Designing a nanobody against a Micrococcaceae DUF6318 protein

The surface this nanobody covers on the DUF6318 domain-containing protein from Micrococcaceae spans helices, neighboring strands and a loop near the C-terminus. It mixes aliphatic and aromatic side chains with polar and charged ones.

Target sequence: MPKMPAKAKKHDLEGAAEFTKYYFELIEYTSVTNESKPISKVSSSDCELCDEAIIEPAKHNKEKGGWNTGGAFDLSISSAQKEGPDEVWVSFTYLQAGGQVYDPDKTVRTTLEETSTPVVGSFFLGWKDGWRVNSVEFPES

Starting nanobody: QVQLQESGGGLVQAGGSLRLSCAASGNLDSTALMGWYRQAPGKEREFVAAITIFLMPDYADSVKGRFTISRDNAKNTVYLQMNSLKPEDTAVYYCASGNGRYWGQGTQVTVSS

Predicted complex (target, then binder):
Amino acid sequence: MPKMPAKAKKHDLEGAAEFTKYYFELIEYTSVTNESKPISKVSSSDCELCDEAIIEPAKHNKEKGGWNTGGAFDLSISSAQKEGPDEVWVSFTYLQAGGQVYDPDKTVRTTLEETSTPVVGSFFLGWKDGWRVNSVEFPES
Amino acid sequence: QVQLQESGGGLVQAGGSLRLSCAASGNLDSTALMGWYRQAPGKEREFVAAITIFLMPDYADSVKGRFTISRDNAKNTVYLQMNSLKPEDTAVYYCASGNGRYWGQGTQVTVSS
């Protein structure tokens, strides 16, 4: 399980950027293990995308007993911008590696495809005794 | 609002392959979970496969090992590669997002024996 680095615990723009990198490590950890509790602790309950795209799928898959490999992120932070003393927008691009999906008997069920084009997105972070993801935004396609 | 446009359906012999596509309009956050359902005549609509924006897939047991779901986030498009098709796979295939909140018009897949 990824540990939060000391820099990500700082209440400043560098801390927000480092927390974003840490959050992506938690996304990968969650997709590989289907253990959603660590990422839930740093996600706002109001973050619908966090629930729909990460937490609830992991809970569902955990009940089925399978696991994945791969899915590592190649993340680049584009900017971090204050909205207030406790609120920061962090913008990024990422690529995601492919991997394998396993059934409980360790047979490979299918292959995860990798991304070929960087995805652009942003986190809206809030601070309350540490950073949390309040929402995830992507540009219109 | 999200609009979903399916393509790629058709007629194929058993053992053959088809690839379905579903292009979504709107932000990726509106299509954070996209997938496919199918409905054969006289049957209820059933889950086939889904994939999240972070590429976490899920499959119905009946299609595991034969179907592969994928997505291209840059195009906001989801694909279903269907291999080793069986007559039992004959159905209208629907693209869906938001856990079934938004639906496409459907595309017919017919597998002849």

Residues are numbered sequentially along each chain, without an antibody numbering scheme. All structures and effects on binding are computed, and none has been tested experimentally. Each round changes the running best, initially the starting nanobody, and only a variant that ranks better is carried forward.

Round 1. Binder Ile53 rests against target Phe138, and binder Leu55 against target Gln96. What follows from changing Ile53 to Thr and Leu55 to Ile? Prediction: the rank is about the same, so neither change is kept. Thr53 makes a backbone hydrogen bond to target Tyr94, while Ile55 meets target Ser31, Ile54, Pro57 and Ala58. These contacts may simply offset the ones given up.

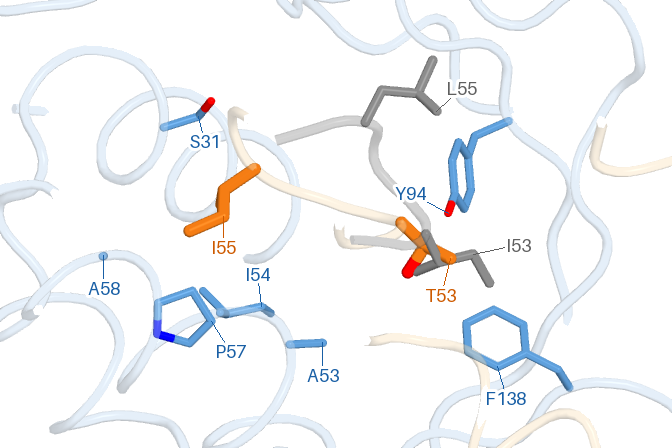
Leu55 to Ile and Ile53 to Thr near target Ser31, Tyr94 and Phe138, with the old binder laid onto the new pose; old side chains are gray, new ones orange and target residues blue. Throughout, dashed lines are the polar contacts of just the one model drawn; the text goes by what most predictions agree on, which may be fewer bonds.

Round 2. Binder Asn27 touches target Glu140, and binder Thr52 lies against target Ala53 and Pro57. How do Asn27 to Ser and Thr52 to Asp fare together? Prediction: the pair ranks far worse and yields no reliable pose. A charge beside nonpolar residues could be costly at position 52, but neither change is tested alone.

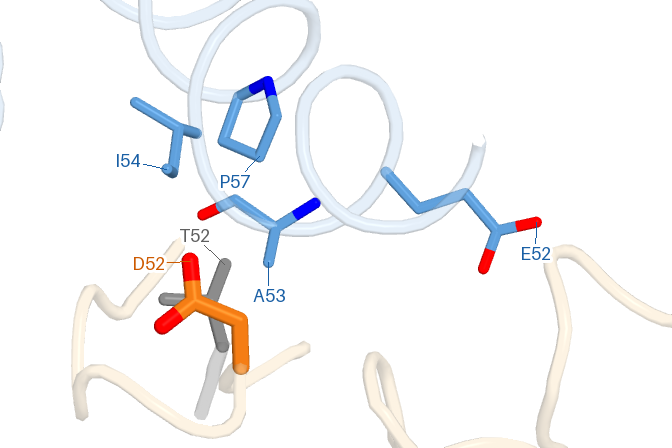
Thr52 to Asp beside target Glu52, Ala53, Ile54 and Pro57.

Round 3. In the binder's CDR2 loop, Phe54 sits among target Ile27, Leu49, Ala53, Ile54, Phe73 and Tyr94, its backbone hydrogen bonded to target Gln96. What does Phe54 to Ser do? Prediction: it ranks far worse. The binder cannot be placed with confidence, probably because a small polar side chain leaves this hydrophobic pocket unfilled.

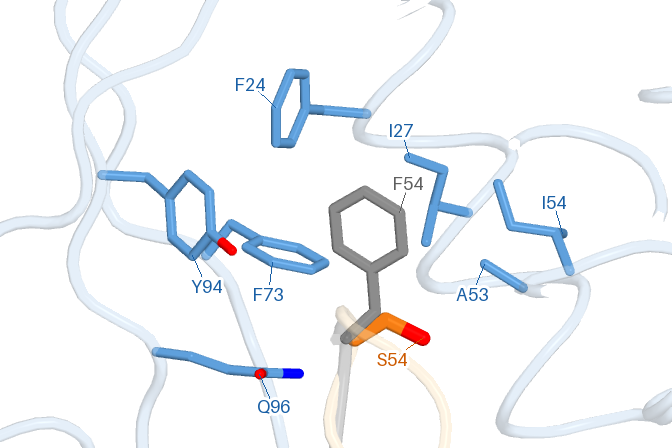
Phe54 to Ser among target Phe24, Ile27, Phe73 and Tyr94.

Round 4. Binder Thr52 contacts target Ala53 and Pro57, next to the pocket holding binder Phe54. What about Thr52 to Phe with Phe54 to Tyr? Prediction: this variant ranks far worse, and no dependable complex emerges. Both changes add bulk, so crowding is plausible, though their effects cannot be separated here.

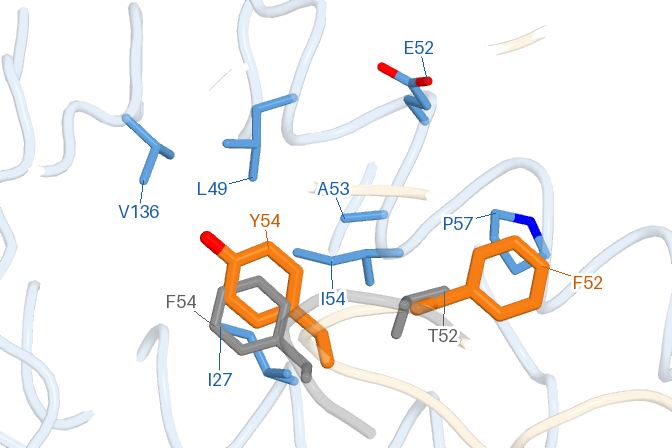
Phe54 to Tyr and Thr52 to Phe, laid onto the earlier design's pose, near target Ile27, Ala53 and Pro57.

Round 5. Leu33, in the binder's CDR1, leans on target Glu52. Where does Leu33 to Asn rank? Prediction: better, and it becomes the running best. Asn33 still touches Glu52, and binder Leu55 gains a contact with target Glu114. A polar amide is likely a more suitable neighbor for a carboxylate than leucine's hydrocarbon.

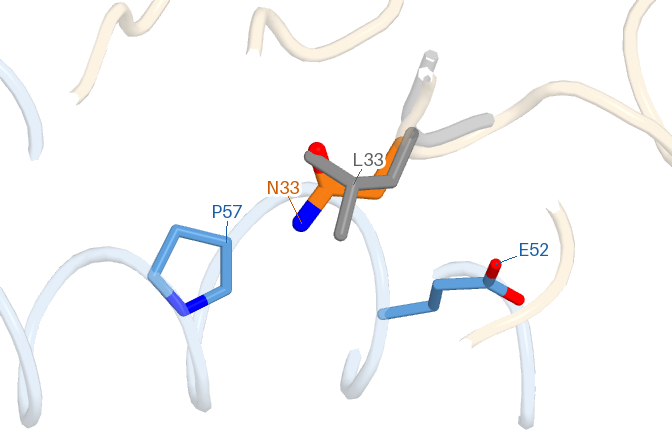
Leu33 to Asn with target Glu52 and Pro57.

Round 6. Binder Phe54 occupies the pocket, while binder Asp58 forms a hydrogen bond with target His60 and a salt bridge with target Lys64. What comes of Phe54 to Leu plus Asp58 to Phe? Prediction: the design ranks far worse, with its placement uncertain. Losing the ring at 54, the polar bonds at 58, or both could be responsible.

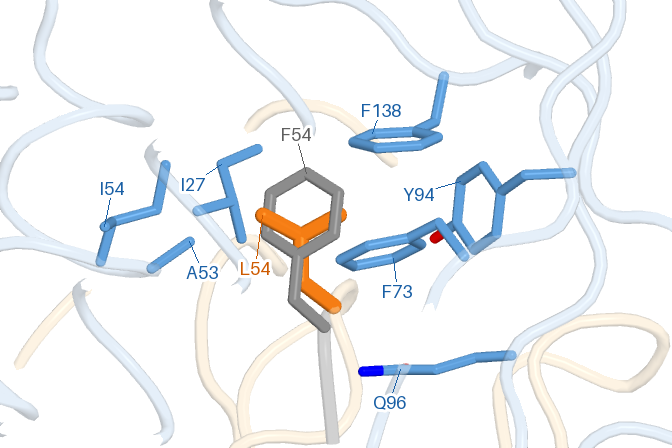
Phe54 to Leu near target Ile27, Ile54, Phe73 and Tyr94.

Round 7. In the running best, binder Phe54 touches target Ile27, Ala53, Ile54, Phe73 and Tyr94. How does Phe54 to Val compare? Prediction: valine ranks worse. It keeps the backbone bond to target Gln96 but reaches only Ile27 and Phe73 in the pocket. New hydrogen bonds from binder Asn33 and the Ile53 backbone apparently cannot repay the lost packing.

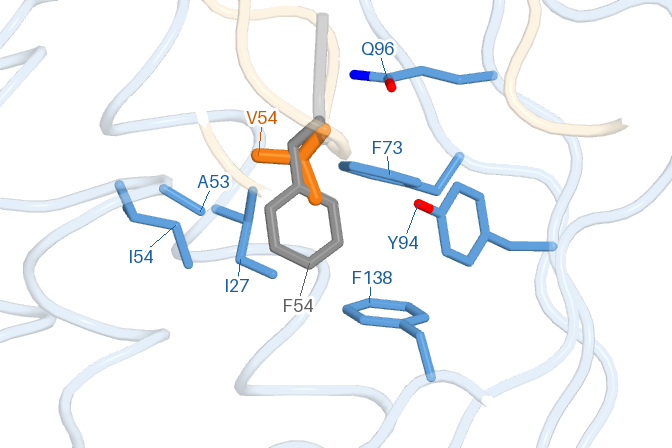
Phe54 to Val with target Ile27, Phe73 and Gln96.

Round 8. Binder Phe54 has those same pocket neighbors. What happens with Phe54 to Leu alone? Prediction: it ranks far worse and gives no trustworthy pose. This change could therefore account for round 6 by itself. Hydrophobicity seems insufficient here, and since the smaller valine loses less, shape may matter as well as size.

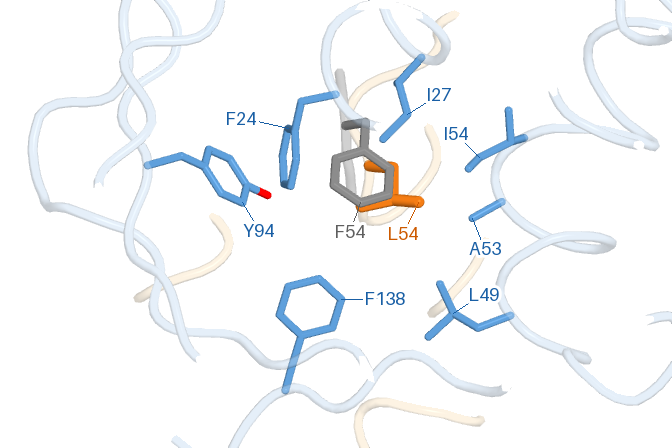
Phe54 to Leu among target Phe24, Ile27, Leu49 and Tyr94.

Round 9. Binder Asn27 lies against Glu140 in the target's terminal loop. What is the effect of Asn27 to Gly? Prediction: the rank is essentially level, and Asn27 stays. Gly27 hydrogen bonds to Glu140 through its backbone, suggesting that this position can manage without a side chain.

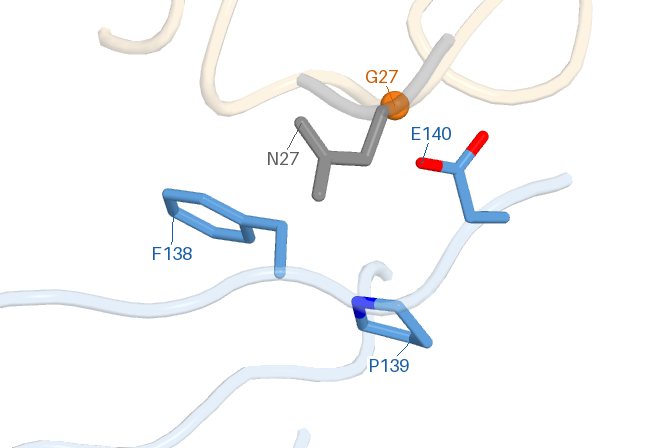
Asn27 to Gly beside target Phe138, Pro139 and Glu140.

Round 10. Binder Ile53 contacts target Phe138, and Asn99 in the binder's CDR3 only grazes target Glu52. How does the design respond to Ile53 to Val and Asn99 to Arg? Prediction: it ranks better, and both changes are kept. Val53 retains Phe138 and adds a backbone hydrogen bond to target Tyr94. Arg99 lies along Glu52 and forms a salt bridge with target Glu56. A long, positive side chain plausibly suits this acidic patch, but either change could supply the gain.

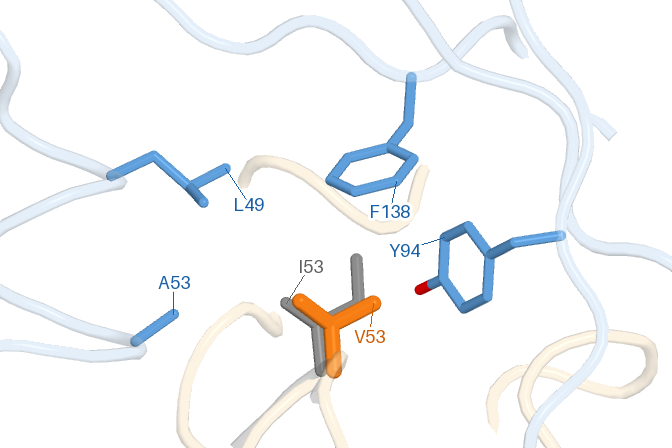
Ile53 to Val near target Leu49, Ala53, Tyr94 and Phe138.

Round 11. Binder Phe54 now touches target Phe24 as well as its earlier pocket neighbors. Where does Phe54 to Met land? Prediction: methionine ranks far worse. It holds target Ile27, Ile54 and Phe73 and the backbone bond to Gln96, but loses Phe24, Ala53 and Tyr94. A flexible chain seems a poor substitute for a broad, rigid ring.

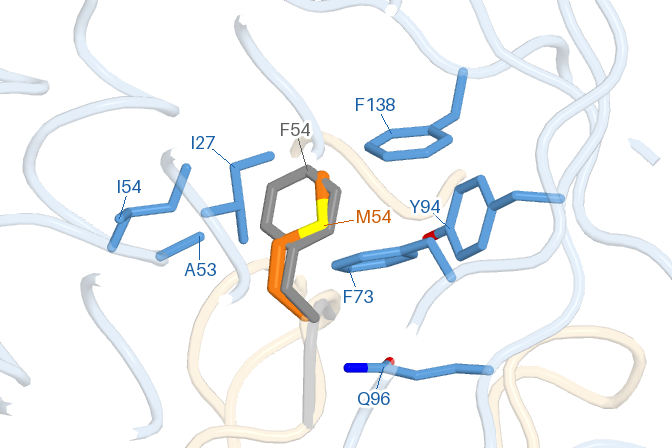
Phe54 to Met among target Ile27, Ile54, Phe73 and Tyr94.

Round 12. Binder Gly26, in CDR1, just brushes target Ser141. What does Gly26 to Arg bring? Prediction: the variant ranks worse. Arg26 scarcely reaches target Glu140, binder Asn27 loses its hydrogen bond to the backbone of target Phe138, and binder Ala32 leaves target Glu52. Replacing glycine may disturb the loop without earning a salt bridge.

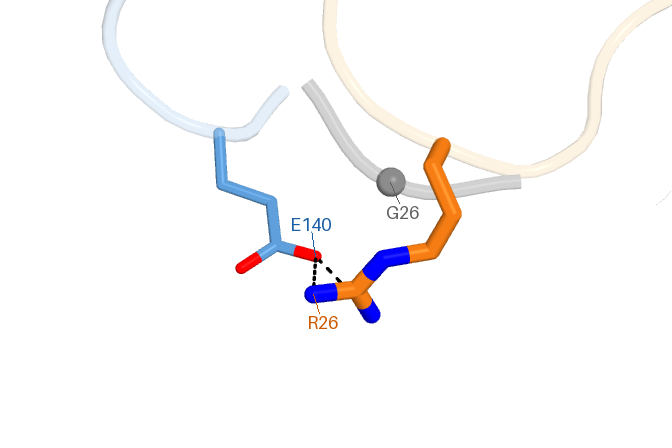
Gly26 to Arg with target Glu140.

Round 13. Binder Asp58 now touches target Asn61 and pairs with target Lys64. How does Asp58 to Thr turn out? Prediction: threonine ranks better and joins the running best. It nestles against target Pro57 and His60, while Asp61 in the binder's framework takes over the salt bridge to target Lys64. The design may benefit from gaining packing while retaining a charge pair.

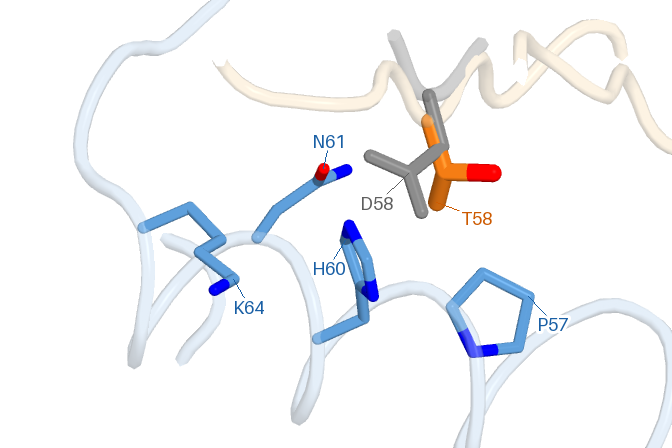
Asp58 to Thr beside target Pro57, His60, Asn61 and Lys64.

Round 14. Binder Phe54 fills the pocket, and binder Arg99 engages target Glu52 and Glu56. What results from Phe54 to Pro with Arg99 to Lys? Prediction: together they rank far worse. Lys99 preserves both of arginine's contacts, whereas Pro54 touches only target Ile27 and Phe73 and loses the backbone bond to Gln96. Proline, which lacks a backbone NH, is the likelier cause, although it is not tested alone.

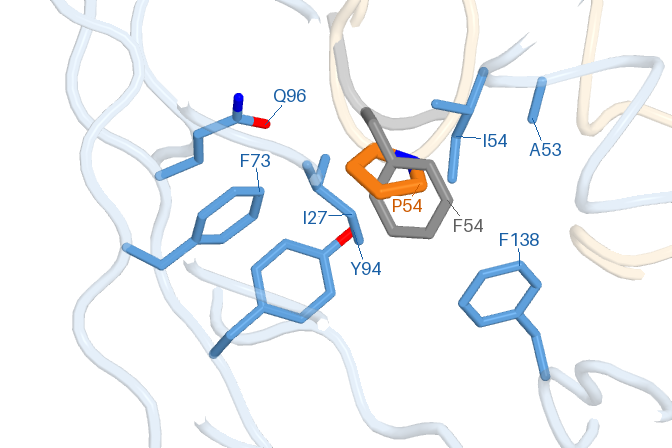
Phe54 to Pro near target Ile27, Phe73 and Gln96.

Round 15. The ring of binder Phe54 meets target Phe24, Ile27, Ala53, Ile54, Phe73 and Tyr94. What does Phe54 to Tyr do by itself? Prediction: it ranks far worse. Tyr54 keeps all those contacts and adds target Leu49, so the pocket contacts do not explain the drop. Burying a hydroxyl may be costly, and the binder's CDR1 also loses contacts with target Phe138 and Glu52.

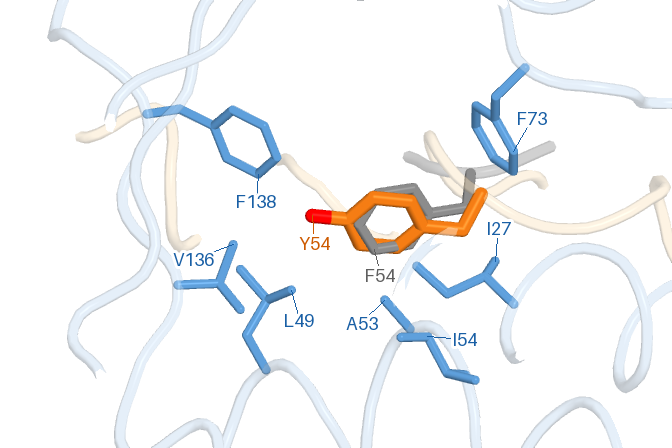
Phe54 to Tyr among target Ile27, Leu49, Phe73 and Val136.

The best design overall comes from round 13 and carries Leu33 to Asn, Ile53 to Val, Asp58 to Thr and Asn99 to Arg. It ranks far better than the start, and its interface is predicted with confidence.

Final nanobody: QVQLQESGGGLVQAGGSLRLSCAASGNLDSTANMGWYRQAPGKEREFVAAITVFLMPTYADSVKGRFTISRDNAKNTVYLQMNSLKPEDTAVYYCASGRGRYWGQGTQVTVSS

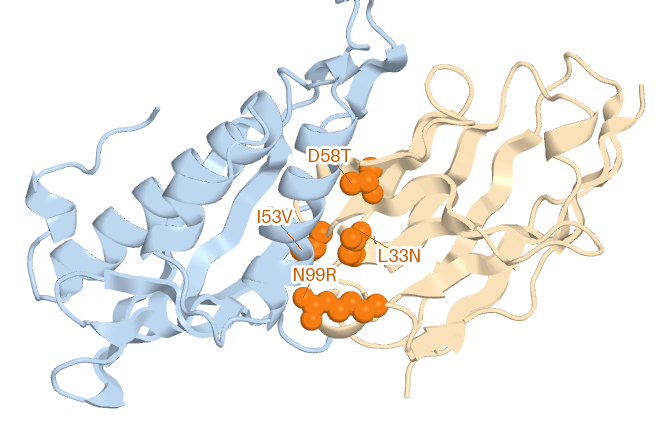
The whole final complex, with the target pale blue, the binder pale orange and side chains that differ from the start as orange spheres.

Above all, the predictions favor phenylalanine at binder position 54, with its ring in the target's hydrophobic pocket and its backbone bonded to target Gln96. Around it, they favor a polar Asn33 beside target Glu52 and a compact Thr58 against target Pro57 and His60. Val53 and Arg99 are favored as a pair, one offering a small hydrophobic group to target Phe138 and the other a positive charge to target Glu56. Binder position 27 tolerates glycine.

The predictions argue against replacing binder Phe54, even with leucine, methionine or tyrosine, and against arginine in place of Gly26. Keeping the small Thr52 against target Ala53 and Pro57 also looks prudent, although its charged and bulky replacements appear only alongside other changes.